# Substitutions in a minibinder against a Plesiomonas toxin

The target is a toxin from Plesiomonas, possibly a single domain of it.

Target sequence: MPTQTAFPARLSPITEWQIVLTQLLKTHYGLALNDTPFSDEQAIRTSIHAGLTLSEALNSFVDKYNLQRIDQVAFYCDPTPYISAYDIQRARRITGLAAIH

Starting minibinder: QNAFFRYFKGSLAYARAYFIKNFRGFDEAEAEELLQEFLKQLSPKEAKKLKKMYERMKKNMKIARKIRAEKAQ

Folding the sequences together gives this model.
Amino acid sequence: MPTQTAFPARLSPITEWQIVLTQLLKTHYGLALNDTPFSDEQAIRTSIHAGLTLSEALNSFVDKYNLQRIDQVAFYCDPTPYISAYDIQRARRITGLAAIH
Amino acid sequence: QNAFFRYFKGSLAYARAYFIKNFRGFDEAEAEELLQEFLKQLSPKEAKKLKKMYERMKKNMKIARKIRAEKAQ
């Protein structure tokens, strides 16, 4: 009796990560998924199994390679290079993923 | 004047979206030429913002290419 584990026509957690990461990378860094280790499903699976959130996994990559945000140059101060919880929520909303329930 | 840019609304948001969508398909000379065309139609303040975004996109892409080249060895 799984009440909320998954939907029958649902996207896998890996597919959801791929969709959200694609949106975040494009919008905030000007990159594609293929520019990162996350184009490999096993890298996503390993991150999930390690207990990392999507933001933690992406921010680790950003930090390791010193990536710069491209979308905060229109805003006030020196931008953080990192993805915030707000960025995640917006990306999920834009992509229309099941997390909107 | 470039005919394509006559229909450009002089909007920083449009120029940014266009680069985000298309930057990966341009070689460096093509990207620079397009940048200069957009800069002509933006205010000085907006032009600075677009240039900064563009330079950051270039830096990130260089990093990405280096990572991919190292993994292919």
């Amino acid at each position: 009796m799984p009440t909320q584990t998954a939907f029958p026509a649902r996207l896998s957690p890996i597919t959801e990560w791929q969709i959200v990461l694609t949106q975040l990378l494009k919008t905030h860094y000007g990159l594609a998924l293929n520019d990162t280790p996350f184009s490999d499903e096993q890298a996503i699976r390993t991150s999930i199994h390690a207990g990392l959130t999507l933001s933690e996994a992406l921010n680790s990559f950003v930090d390791k390679y010193n990536l710069q945000r491209i979308d905060q140059v229109a805003f006030y101060c020196d931008p953080t290079p990192y993805i915030s919880a707000y960025d995640i929520q917006r990306a999920r909303r834009i992509t229309g993923l099941a997390a909107i329930h | 004047q470039n005919a394509f840019f006559r229909y450009f609304k002089g909007s920083l948001a449009y120029a940014r979206a266009y680069f985000i969508k298309n930057f990966r398909g341009f070689d460096e000379a093509e990207a620079e030429e397009l940048l200069q065309e957009f800069l002509k139609q933006l205010s000085p303040k907006e032009a600075k913002k677009l240039k900064k975004m563009y330079e950051r996109m270039k830096k990130n892409m260089k990093i990405a290419r280096k990572i991919r080249a190292e993994k292919a060895q």

All structures and binding effects here are computational predictions, and none comes from an experiment.

## Helix 4 and the loop at position 24

The first candidate, R56L/K59V, leaves predicted binding unchanged. Both substitutions lie in the binder's helix 4. L56 gives up arginine's hydrogen bond to the backbone of target R69 but lies against Q68 and I70, perhaps a fair exchange. V59 only grazes target Q68, where lysine rested. The starting design remains the template.

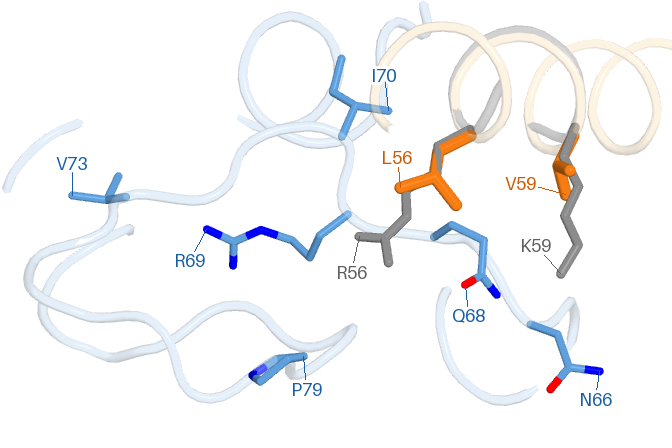
R56L/K59V near target Q68, R69 and I70, with old side chains in gray, new ones in orange and target residues in blue. In every panel, a dashed line is a polar contact in that particular model; the text goes by what most predictions agree on, which may be fewer bonds.

With R24L/N60S, predicted affinity is far lower, and the binder has no reliable pose. In the template, loop residue R24 forms a salt bridge with target D35, while N60 in helix 4 hydrogen-bonds to the backbone of target Y29 and Q68. Leucine has no charge and serine has less reach, so either loss could be responsible.

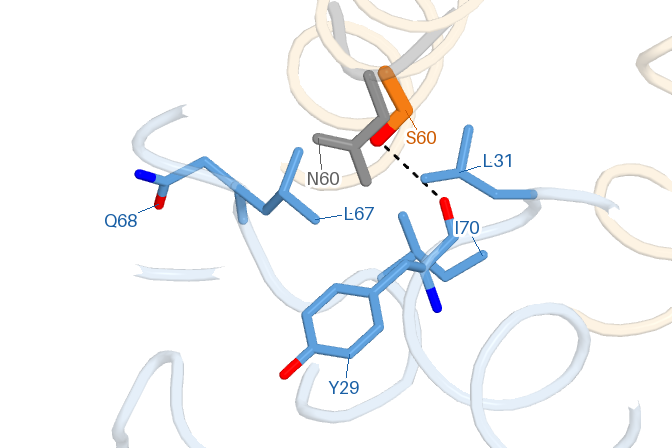
N60S with target Y29, L31, L67 and Q68.

R24W/K59D is predicted to be deleterious. W24 settles against target G30 and L31 and hydrogen-bonds to the G30 backbone, while D59 hydrogen-bonds to target Q68. These new contacts may not make up for the missing D35 salt bridge.

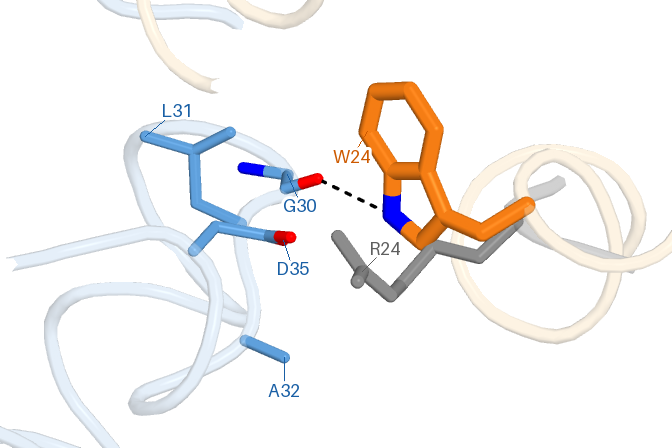
R24W beside target G30, L31, A32 and D35.

Predicted binding holds steady with M61L. The helix 4 methionine only skims target G30, L31 and D35. Leucine sits more snugly against L31, but the extra hydrophobic contact seems to count for little.

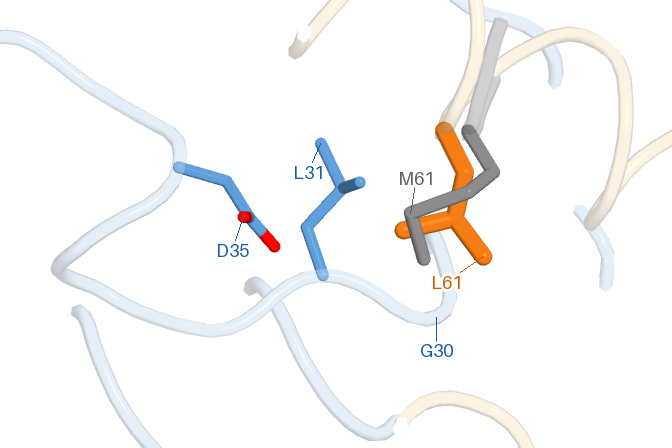
M61L with target G30, L31 and D35.

R68T is predicted to be neutral. Further along helix 4, the binder's R68 also forms a salt bridge with target D35, whereas threonine just brushes N34 and D35. This bridge appears dispensable, possibly because R24 still pairs with the same aspartate.

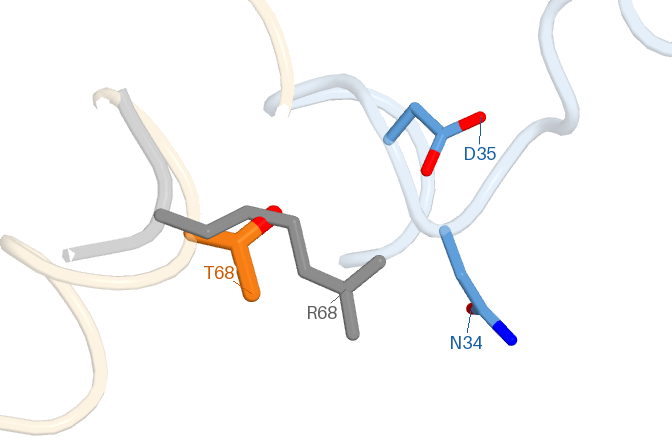
R68T next to target N34 and D35.

## Helix 2 and the adjoining loop

For R16H/K59E, predicted affinity is about the same. In helix 2, histidine turns a faint contact into a hydrogen bond with the backbone of target I70 and rests against D71. E59 mostly withdraws from target Q68, and binder K71 gains a hydrogen bond to the target's T36 backbone. The template is still the starting design.

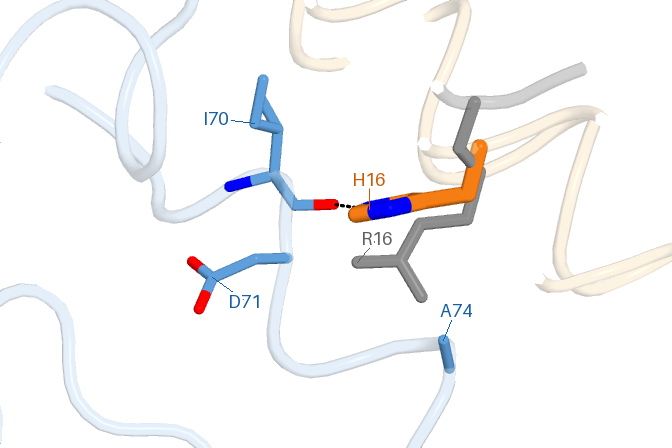
R16H with target I70, D71 and A74.

F26M improves predicted binding and becomes the new template. Neither phenylalanine nor methionine at this binder loop position makes lasting contact with the target, so the contacts do not explain the gain. An effect on the loop's own shape is one possibility.

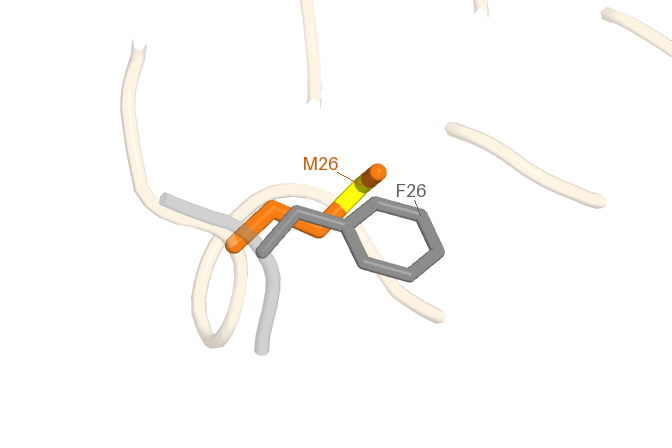
F26M, with no target residue near enough to be drawn.

## Along helix 4 and back to the loop

Predicted affinity is lower for K52S/I63S. Position 52 loses only a marginal contact with target V73. I63 had nestled against target Y65 and L67, and serine replaces that packing with a hydrogen bond to the Y65 backbone. The lost hydrophobic surface is the likelier cause, though the pair cannot be separated.

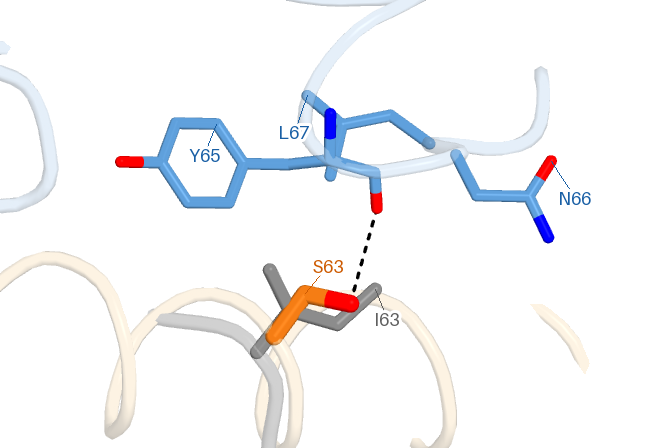
I63S against target Y65, N66 and L67.

R56L/R68L reduces predicted binding. L56 again trades the bond to target R69 for contact with I70, and L68 stays at the fringe of target N34 and D35, as R68 does in this template. Elsewhere, binder N60 parts from L67, I63 from Y65 and K71 from S39. Removing each arginine was tolerated before, so the combination, the leucine at 68 or the newer template may be loosening the helix's fit.

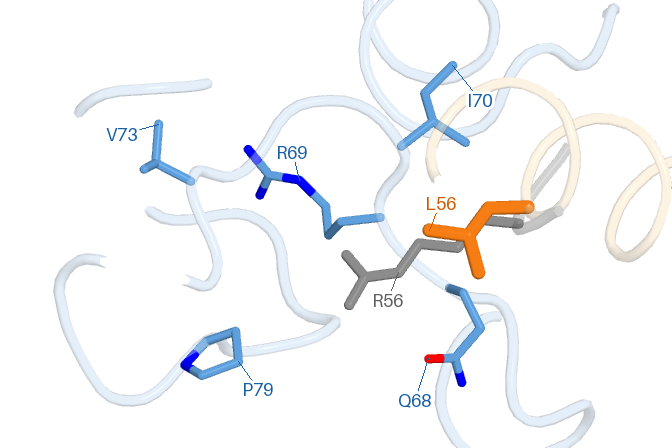
R56L among target Q68, R69, I70 and V73.

The next candidate, R24M/K52F, is also predicted to be deleterious. Methionine preserves arginine's contact with target L31 and A32 but cannot form its salt bridge with D35, and F52 finds no stable partner. This suggests that the charge at 24 matters beyond the packing.

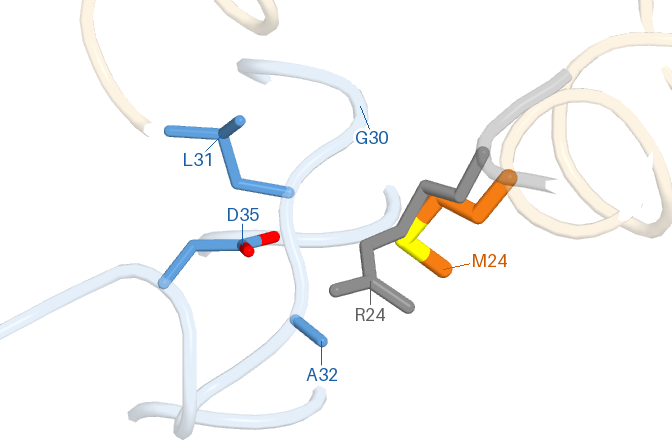
R24M with target L31, A32 and D35.

R56Q/N60V makes predicted affinity much lower, with no dependable pose to inspect. Valine's side chain cannot reproduce the hydrogen bonds from N60 to the backbone of target Y29 and Q68. Since position 56 has already tolerated leucine, N60 is the stronger suspect, although glutamine at 56 is untested alone.

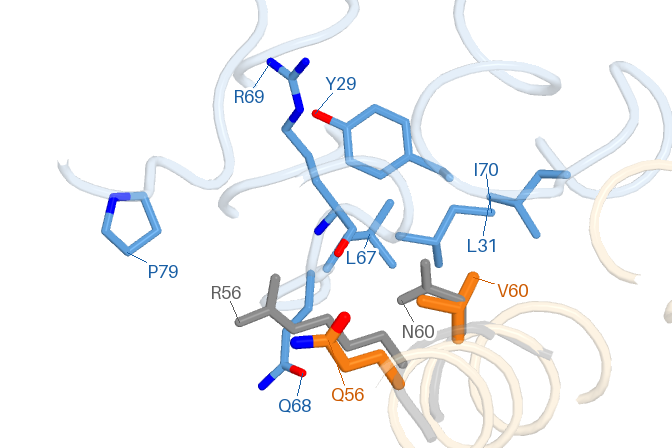
R56Q/N60V with target Y29, L67, Q68 and R69.

## Around target K26 and I70

Predicted affinity is higher with K21E/K59V, and both substitutions join F26M in the template. K21 in helix 2 had no consistent target contact, whereas glutamate forms a salt bridge with target K26. V59 leans on target Q68 as lysine did. The new charge pair is the plausible source of the gain, since K59V appeared earlier in a neutral candidate.

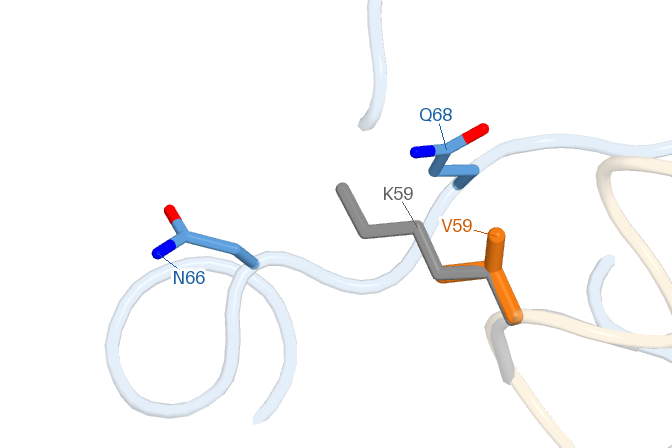
K59V beside target N66 and Q68.

With E21D/M53E, predicted binding is reduced. The shorter aspartate still bridges to target K26, but E53 in helix 4 nearly leaves target I70, which methionine had covered. Binder R56 picks up contact with I70, and K71 loses its hydrogen bond to target S39. A carboxylate is probably a poor partner for the nonpolar I70.

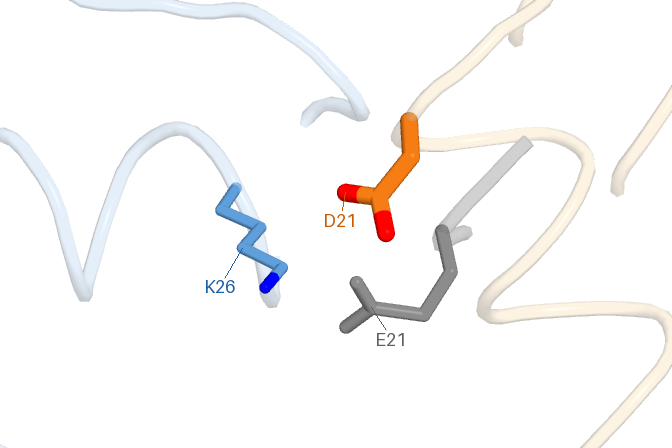
D21, from E21D, facing target K26.

F23M/M53F is predicted to be beneficial, and the template takes on both. Loop position 23 stays clear of the target, while F53 keeps the contact with target I70 using a broader, stiffer side chain. Binder I20 now lies against target G30 and I70, and R24 presses closer to D35. The ring may seat the interface better, but F26M shows that a loop substitution can help without touching the target, so the credit is uncertain.

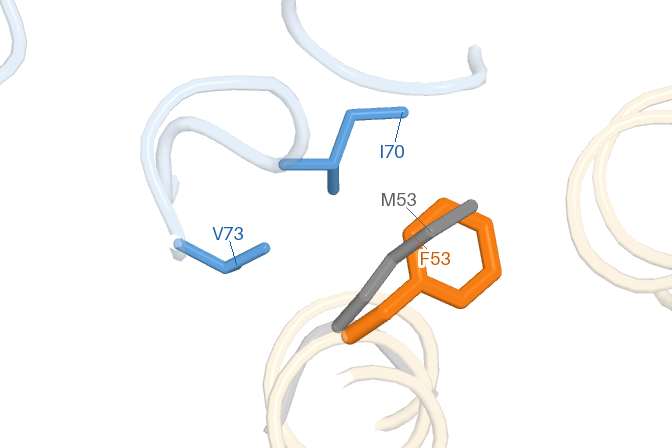
M53F with target I70 and V73.

Predicted affinity falls with K48V/F53I. Position 48 in helix 4 is away from the target before and after. I53 meets target V73 instead of I70, and the neighbors shift: binder K49 gains A74 and N60 gains L31, but R24 loses its packing against D35 and M57 leaves G30. Hydrophobicity at 53 may be insufficient without the shape to reach I70.

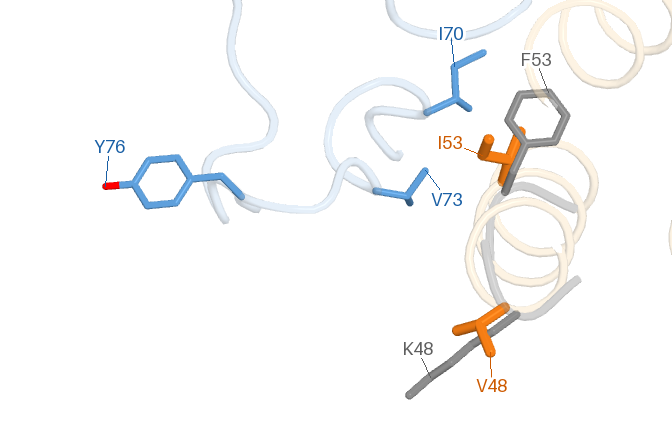
K48V/F53I with target I70, V73 and Y76.

## The charged edges of the interface

E21F/K71E is predicted to be strongly deleterious. Phenylalanine abandons the salt bridge with target K26. Near the end of helix 4, K71 had hydrogen-bonded to target S39 and the backbone of N34 and T36, while glutamate, which cannot donate such bonds, only grazes P37. Binder I20, R24 and I67 also lose packing, suggesting that the interface slackens when both edges let go.

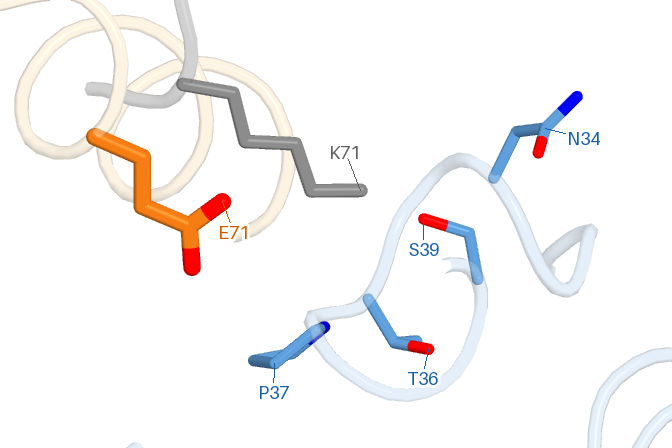
K71E with target N34, T36, P37 and S39.

Predicted binding is sharply reduced by E21M/R24E. Neither new side chain holds on to the target, so the salt bridges with K26 and D35 both vanish, and binder I20 slips off G30. E24 also brings a negative charge near target D35, which probably adds repulsion.

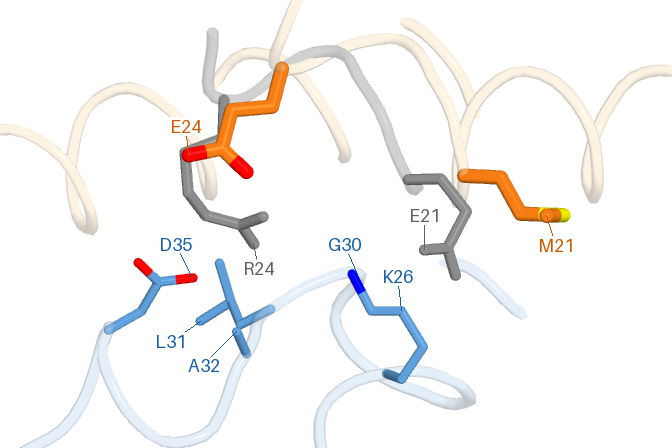
E21M/R24E with target K26, A32 and D35.

## What this target wants from a binder

The best design carries K21E/F23M/F26M/M53F/K59V. Its predicted affinity is far higher than that of the start, and its interface is modelled with confidence.

Final minibinder: QNAFFRYFKGSLAYARAYFIENMRGMDEAEAEELLQEFLKQLSPKEAKKLKKFYERMKVNMKIARKIRAEKAQ

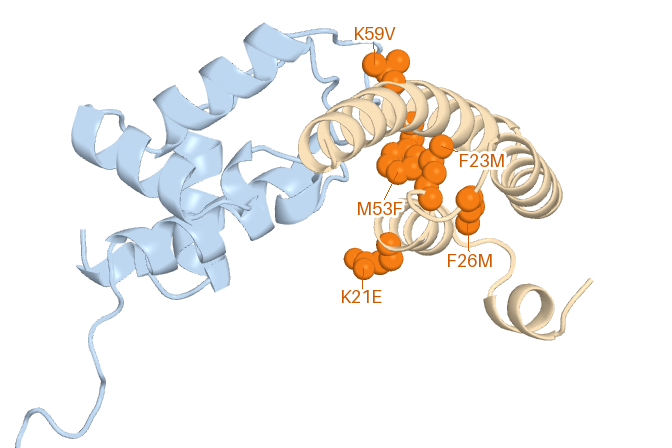
The final complex, with the target in pale blue, the binder in pale orange and side chains that differ from the start as orange spheres.

The predictions favor a hydrophobic core with well-matched polar contacts, though most of the evidence comes from paired substitutions. Target I70 is covered by binder I20, M57 and position 53, where phenylalanine or methionine appears to suit better than isoleucine or glutamate. Binder I63 and I67 supply nonpolar bulk against the patch formed by target F61, Y65 and L67.

Among the polar positions, the models favor an acidic residue at 21 for target K26, arginine at 24 for D35, asparagine at 60 for the backbone of Y29 and Q68, and lysine at 71 for N34, T36 and S39. Every candidate that replaces R24 or N60 has lower predicted affinity. Methionine at binder position 26 is favored for reasons the contacts do not reveal.

Binder positions 16, 59, 61 and 68 look more permissive, although replacing R56 and R68 together with leucine is disfavored. The predictions argue against trading the salt bridges at 21 and 24 for hydrophobic side chains, putting an acid at 24, 53 or 71, or shrinking I63 to a small polar residue, even when the replacement offers a new hydrogen bond.